# Side-chain chemistry at a nanobody interface with a MerR family regulator

A binder that covers nonpolar side chains must also accommodate the charges among them. This problem arises on a largely helical surface of a MerR family transcriptional regulator from Gammaproteobacteria, where leucine and methionine lie near histidine, arginine, lysine and aspartate. All structures and effects described here are computed, and none is measured.

Target sequence: MTKQQLSGLLLDDECYLTLNELCQACMTQTEWVIELVEEGILEPAGSEVDNWRFSGPSLSRARTVHHLQHDLGVNMAGAALALDLMEEIKLMRERLSMLERHY

Starting nanobody: EVQLVESGGGLVQPGGSLRLSCAASGFTISSYSMAWFRQAPGKEREFVAESTSVGYEFYGASVVGRFTMSRDDSKNTVYLQMNSLRAEDTAVYYCAAAKLPLFLDDWDYWGQGTLVTVSS

Structure prediction before any mutation:
Amino acid sequence: MTKQQLSGLLLDDECYLTLNELCQACMTQTEWVIELVEEGILEPAGSEVDNWRFSGPSLSRARTVHHLQHDLGVNMAGAALALDLMEEIKLMRERLSMLERHY
Amino acid sequence: EVQLVESGGGLVQPGGSLRLSCAASGFTISSYSMAWFRQAPGKEREFVAESTSVGYEFYGASVVGRFTMSRDDSKNTVYLQMNSLRAEDTAVYYCAAAKLPLFLDDWDYWGQGTLVTVSS
């Protein structure tokens, strides 16, 4: 079975980062990233922690949760909800912008 | 008037190092998230690094372990130390600032950029 992998460091991978690489990119501990996965905020490829692979959007989502927690004092569950809502708002804004340019 | 002025770009060989500076005026960086982005010809702008106002750092996947961002609040300046440079690091590097950049496109102020060319 061939996994589709996003290559950020390797041409044949669909995923950009291992767990350790994501922790380095966010300057954080593995426990926090594991919590993000357990909360459903991050959905890495791979069946086990040792072979998790995180896509480029994973870094962006982790960064956003960090800002919600540390800049706004939102707990993890609230950050997950806020992230989902903010991403929906951004999609709606992009859709509106496309409609204005096409007309 | 808010300005971000990047400097330190130039031509460097693969494996070399370069340090970029971004001097801010019109605001105090201590209460802002500061970031570096880059854009290679024909490509979309790419996140490189961020230093938050509370001392946290984020790095893009393609530069982690090689680039280090720092800030000097007394000089109102941020830096990007680029080590182990590769041809794919060739781009115009932009400094950006925002108070609460929840998404990577949520930046209020941008510099005009400094060109970095990595070529043998």

Residues are numbered sequentially along each chain, without antibody-specific numbering. Initially, the binder's CDR2 loop meets target Ala25 to Met27 and Arg63 to His70, while CDR3 extends from target Arg63 to Lys90. Each variant mutates the template, the best binder so far.

## T52L and F58Y

When T52L and F58Y are introduced into CDR2, predicted binding declines sharply. Leu52 adds target His66 to threonine's contact with His67, and Tyr58 gains hydrogen bonds to target His66 and the Ala62 backbone. However, the pose shifts, and binder Leu102 loses its backbone hydrogen bond to target Thr64. The added bulk may be difficult to accommodate.

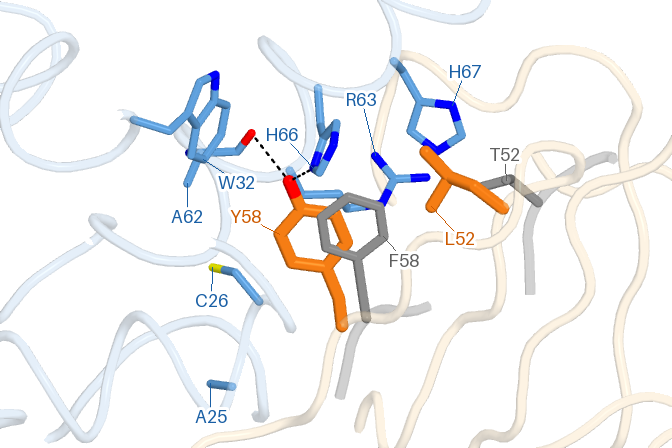
T52L and F58Y near target Ala62, His66 and His67, with old side chains gray, new ones orange and target residues blue. Dashes in these pictures mark polar contacts in a single prediction; the discussion ignores those that don't recur across predictions.

## F103Y

According to the model, F103Y in CDR3 increases binding. Phenylalanine rests against target Met86 and Glu87; tyrosine packs against Met86 and Lys90 and hydrogen-bonds to the Met86 backbone. The hydroxyl probably adds a polar anchor while preserving aromatic packing. This variant becomes the template.

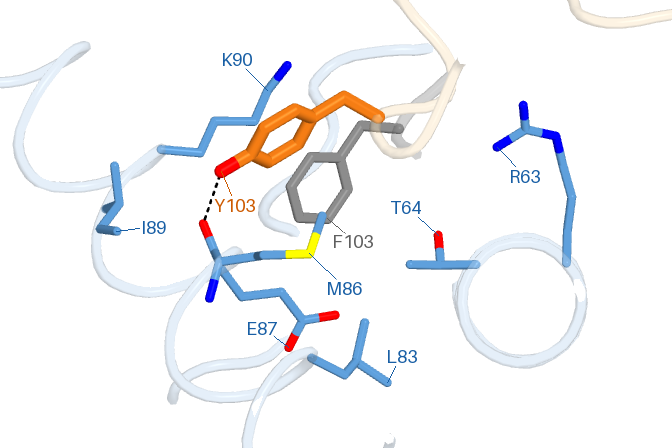
F103Y beside target Met86, Glu87 and Lys90.

## E50H and Y103E

For E50H with Y103E, the prediction is a large loss of affinity. No reliable binding arrangement emerges. Histidine is unlikely to reproduce binder Glu50's salt bridge to target Arg63, and glutamate lacks the ring that covers target Met86, so either mutation could be responsible.

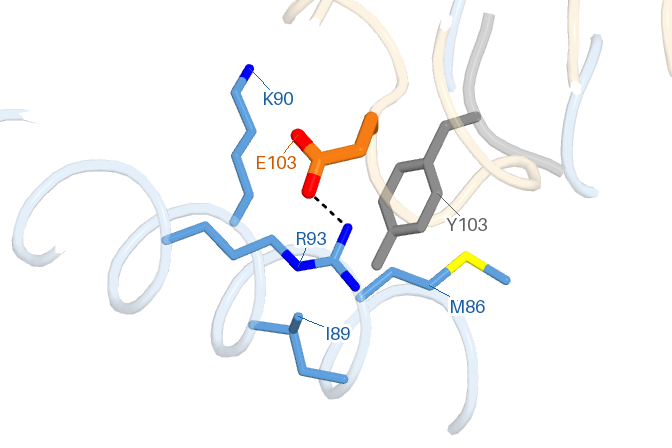
Y103E near target Met86, Lys90 and Arg93.

## E57L

With E57L in CDR2, predicted binding holds roughly steady. Both side chains touch target Met27, suggesting that this contact does not depend on charge. The template is retained.

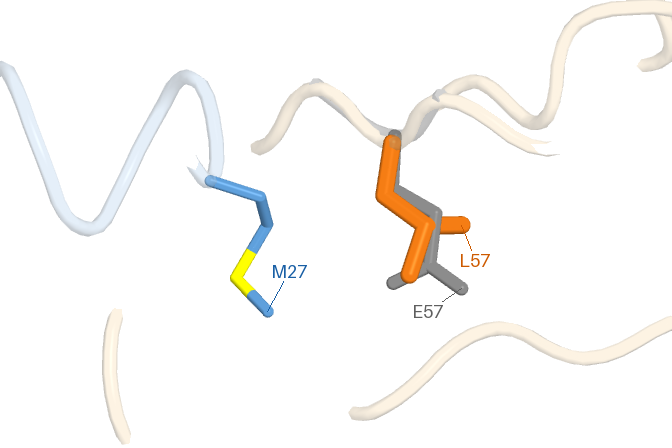
E57L beside target Met27.

## E50L and D105E

The model indicates that E50L with D105E greatly decreases binding. The complex cannot be placed with confidence. Leucine can form neither Glu50's salt bridge to target Arg63 nor its hydrogen bond to His67. Glutamate keeps the charge that binder Asp105 offers target Lys90, but lengthens its reach. E50L is chemically the likelier cause, although it is not isolated.

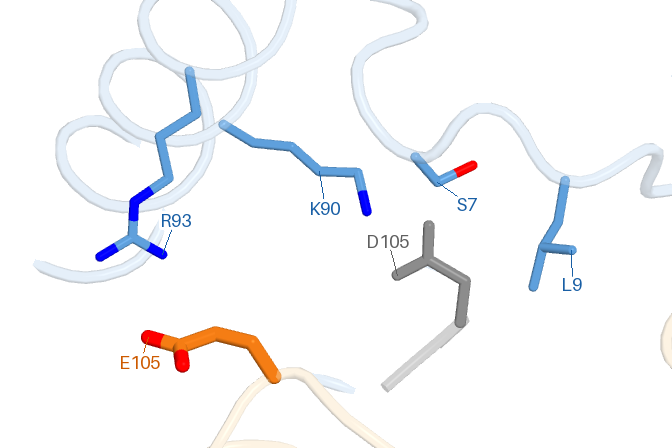
D105E, superimposed on the template's pose, near target Lys90 and Arg93.

## Y56L

The expected result of Y56L in CDR2 is a loss of affinity. Tyrosine lies against target His66 and His70, whereas leucine reaches only His66. It apparently gives up a contact and supplies nothing in exchange.

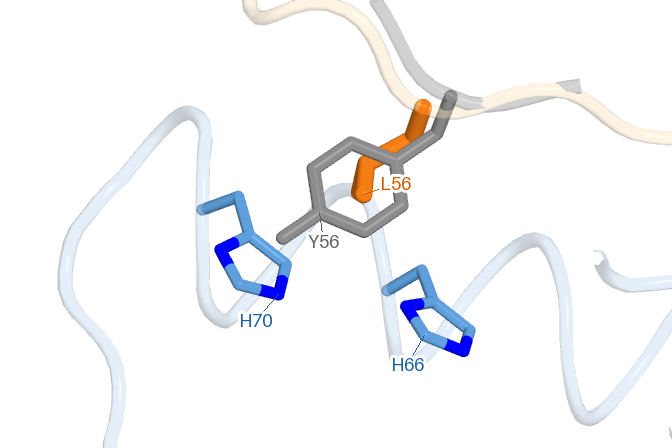
Y56L beside target His66 and His70.

## T52K and Y59N

When T52K and Y59N enter CDR2, modelled binding declines. Lys52 abandons threonine's contact with target His67 and only grazes Asp71. Asn59 keeps the backbone hydrogen bond to target Ala25 but loses tyrosine's packing against Met27. The pose shifts, and new contacts elsewhere seem insufficient to compensate.

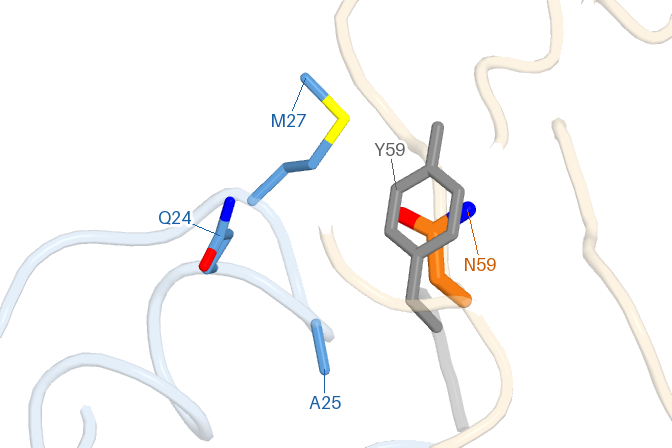
Y59N near target Gln24, Ala25 and Met27.

## L100Y and Y103K

According to the model, L100Y with Y103K in CDR3 decreases binding severely. Tyr100 retains target Asp71 but loses leucine's nonpolar contact with Leu72. Lys103 still touches target Met86, yet forfeits the hydrogen bond and Lys90 packing, and brings a positive charge near Arg93. Repulsion plausibly compounds the poorer fit.

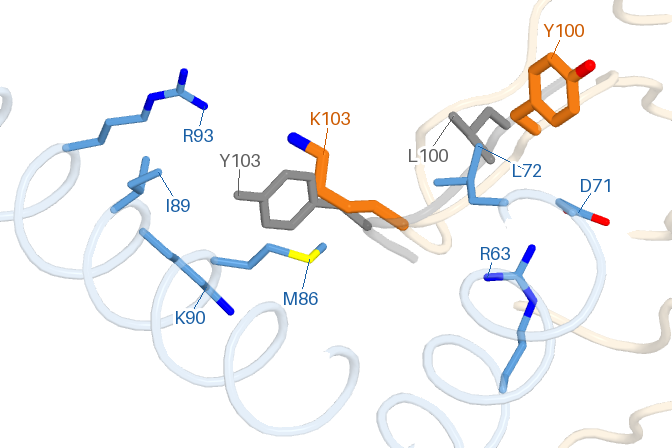
L100Y and Y103K with target Asp71, Leu72, Met86 and Arg93.

## L100I and L102K

The prediction for L100I with L102K is a large loss of affinity. Neither new CDR3 residue maintains a target contact, and the pose moves. In the template, Leu100 meets target Asp71 and Leu72, while Leu102 sits against His67, Leu68 and Met86. That largely nonpolar environment probably disfavors lysine, and isoleucine's different branching may also matter.

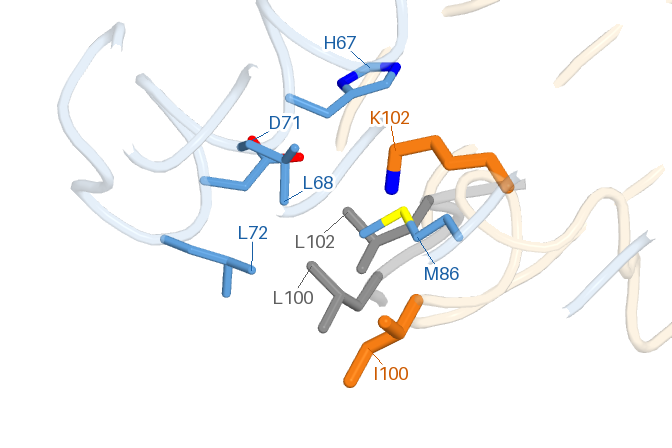
L100I and L102K with target His67, Leu68, Leu72 and Met86.

## F58I and L104F

Introducing F58I and L104F makes predicted binding decline steeply. In CDR2, Phe58 spans target Cys26, Arg63 and His66, but isoleucine retains only Arg63. In CDR3, Phe104 keeps target Arg63 and loses leucine's contact with Leu11. The pose shifts, suggesting that hydrophobicity cannot substitute for shape.

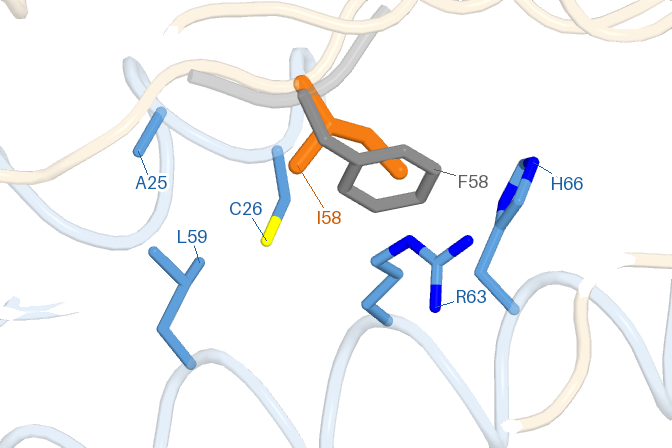
F58I near target Cys26, Arg63 and His66.

## S33Y and W107R

In the model, S33Y in CDR1 with W107R in CDR3 decreases binding. Both original residues make only marginal contact. Tyr33 packs against target His67 and hydrogen-bonds to Asp71, but Arg107 places a like charge beside target Arg63. Binder Thr52 and Pro101 also lose contact with His67, and binder Leu102 loses its bond to target Thr64. These costs appear to outweigh the gains.

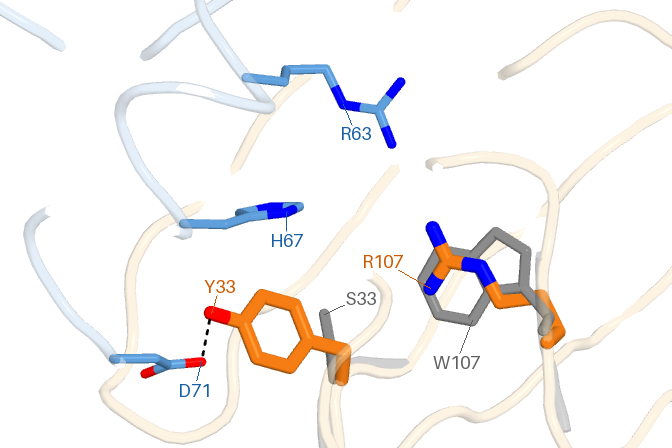
S33Y and W107R with target Arg63, His67 and Asp71.

## F58E and L104E

For F58E with L104E, the computed outcome is a large loss of affinity. The model finds no dependable pose. Both original binder residues pack against target Arg63, so glutamate might seem complementary. Arginine also presents nonpolar surface, however, and this one already pairs with binder Glu50. Extra acids may sacrifice packing while crowding negative charge.

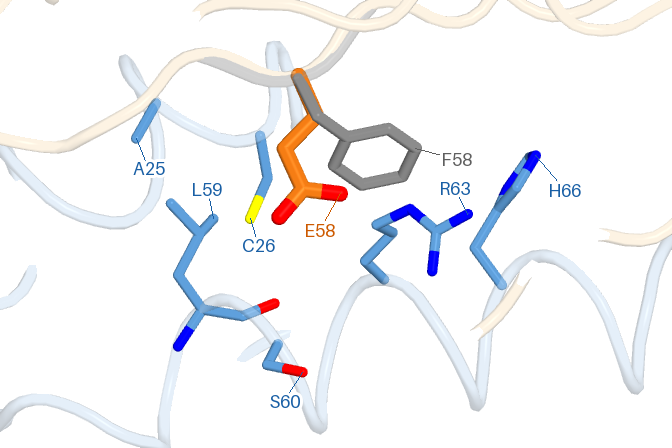
F58E, superimposed on the template's pose, near target Cys26, Arg63 and His66.

## Y56F and Y103F

When Y56F and Y103F each remove a hydroxyl, predicted binding declines. Phe56 keeps target His66 but loses His70. Phe103 keeps its packing but loses the hydrogen bond to the target's Met86 backbone. This agrees with the isolated effect of F103Y, leaving the contribution of Y56F uncertain.

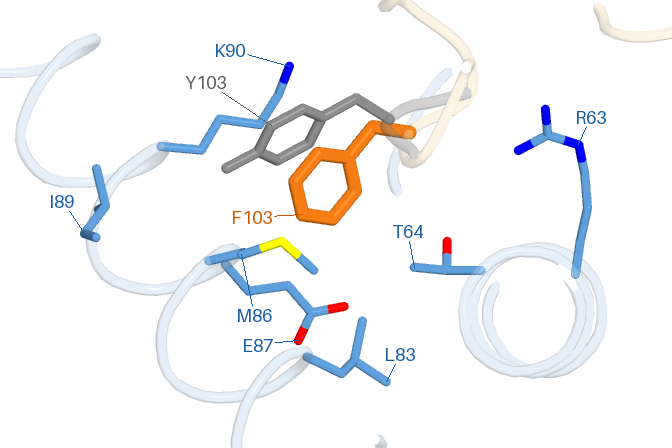
Y103F beside target Met86 and Lys90.

## S53R and V54D

According to the model, S53R with V54D in CDR2 increases binding. Ser53 has no persistent contact, whereas arginine forms a salt bridge with target Asp71. Val54 only brushes target His66, and its replacement brings a negative charge near Asp71. Framework Phe47 also gains contact with target Leu59. The salt bridge plausibly outweighs the repulsion, although neither mutation is tested alone. Both enter the template.

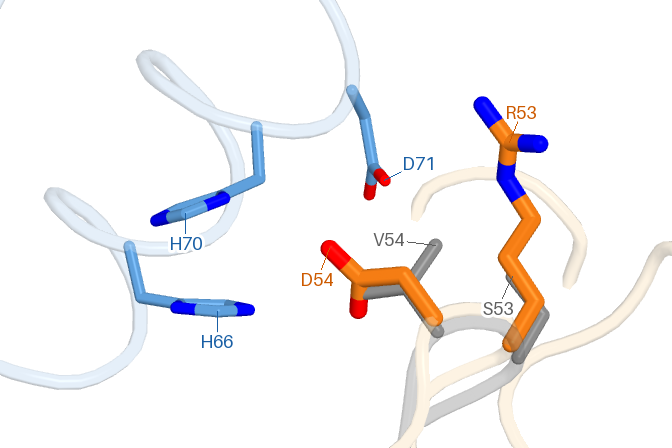
S53R and V54D near target His66, His70 and Asp71.

## L102H

The predicted consequence of L102H in CDR3 is a loss of affinity. Histidine keeps target His67 but loses Leu68, Met86 and the backbone hydrogen bond to Thr64. Neighboring binder residues Pro101 and Tyr103 also lose hydrogen bonds, despite new contacts elsewhere. Leucine's nonpolar fit therefore seems to position the surrounding loop.

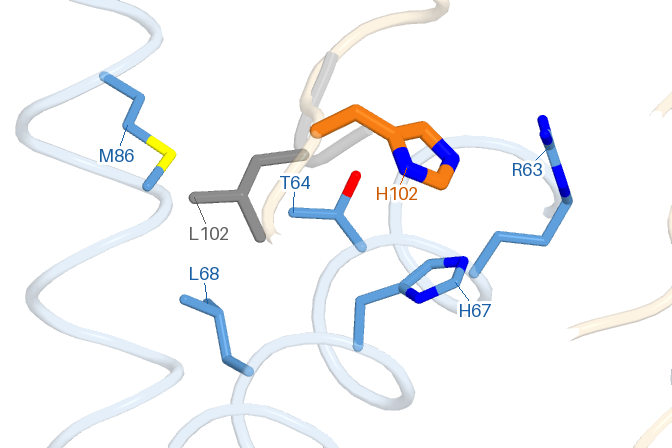
L102H among target Thr64, His67, Leu68 and Met86.

## Y56H and E57L

When Y56H and E57L are introduced into CDR2, predicted binding improves. His56 gives up target His70 but keeps His66, adds Met27 and hydrogen-bonds to the Cys26 backbone. Leu57 only lightly touches target Ala25, Cys26 and Met27. Because E57L alone makes little difference in an earlier template, histidine is the likelier contributor, though the two may cooperate. Both are retained.

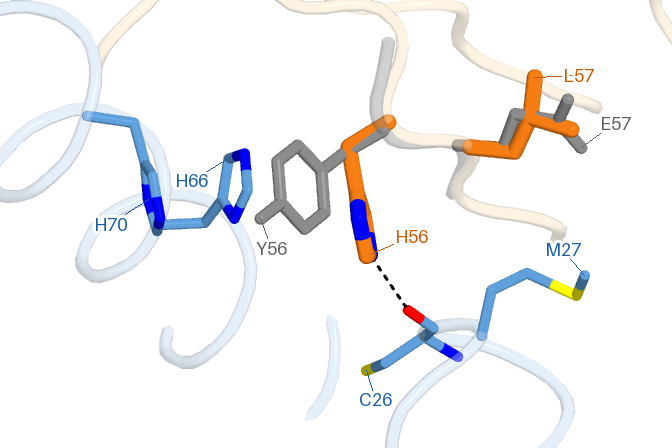
Y56H and E57L with target Cys26, Met27, His66 and His70.

## The resulting design

The best design carries S53R, V54D, Y56H, E57L and F103Y. Its interface is modelled confidently, and its predicted binding is far better than that of the starting nanobody. In this complex, binder Asp54 also hydrogen-bonds to target His66.

Final nanobody: EVQLVESGGGLVQPGGSLRLSCAASGFTISSYSMAWFRQAPGKEREFVAESTRDGHLFYGASVVGRFTMSRDDSKNTVYLQMNSLRAEDTAVYYCAAAKLPLYLDDWDYWGQGTLVTVSS

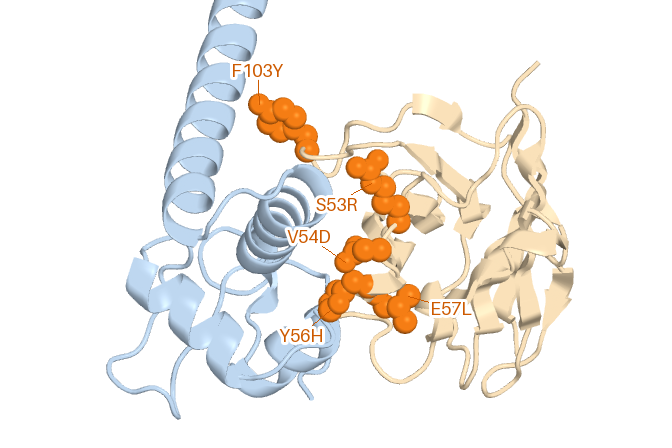
The final complex, with the target pale blue, the binder pale orange and side chains that differ from the start as orange spheres.

## What the target asks of a binder

The predictions favor a nonpolar center bordered by well-placed polar groups. In CDR3, Leu102 suits target Leu68 and Met86, and Tyr103 combines packing with a hydrogen bond to the Met86 backbone. Paired mutations give less direct support for binder Leu100 against target Leu72, and for Phe58 and Leu104 against target Arg63.

The favored design matches charges, pairing binder Glu50, Arg53 and Asp105 with target Arg63, Asp71 and Lys90, respectively. It also keeps a small threonine at binder position 52, a hydrogen-bonding histidine at 56, and Tyr59 against target Met27. Position 57 appears more tolerant.

The predictions discourage polar replacements for binder Leu102, acids in place of the residues packing around target Arg63, and positive charges beside target Arg63 or Arg93. New hydrogen bonds appear most useful when the surrounding interface stays in place.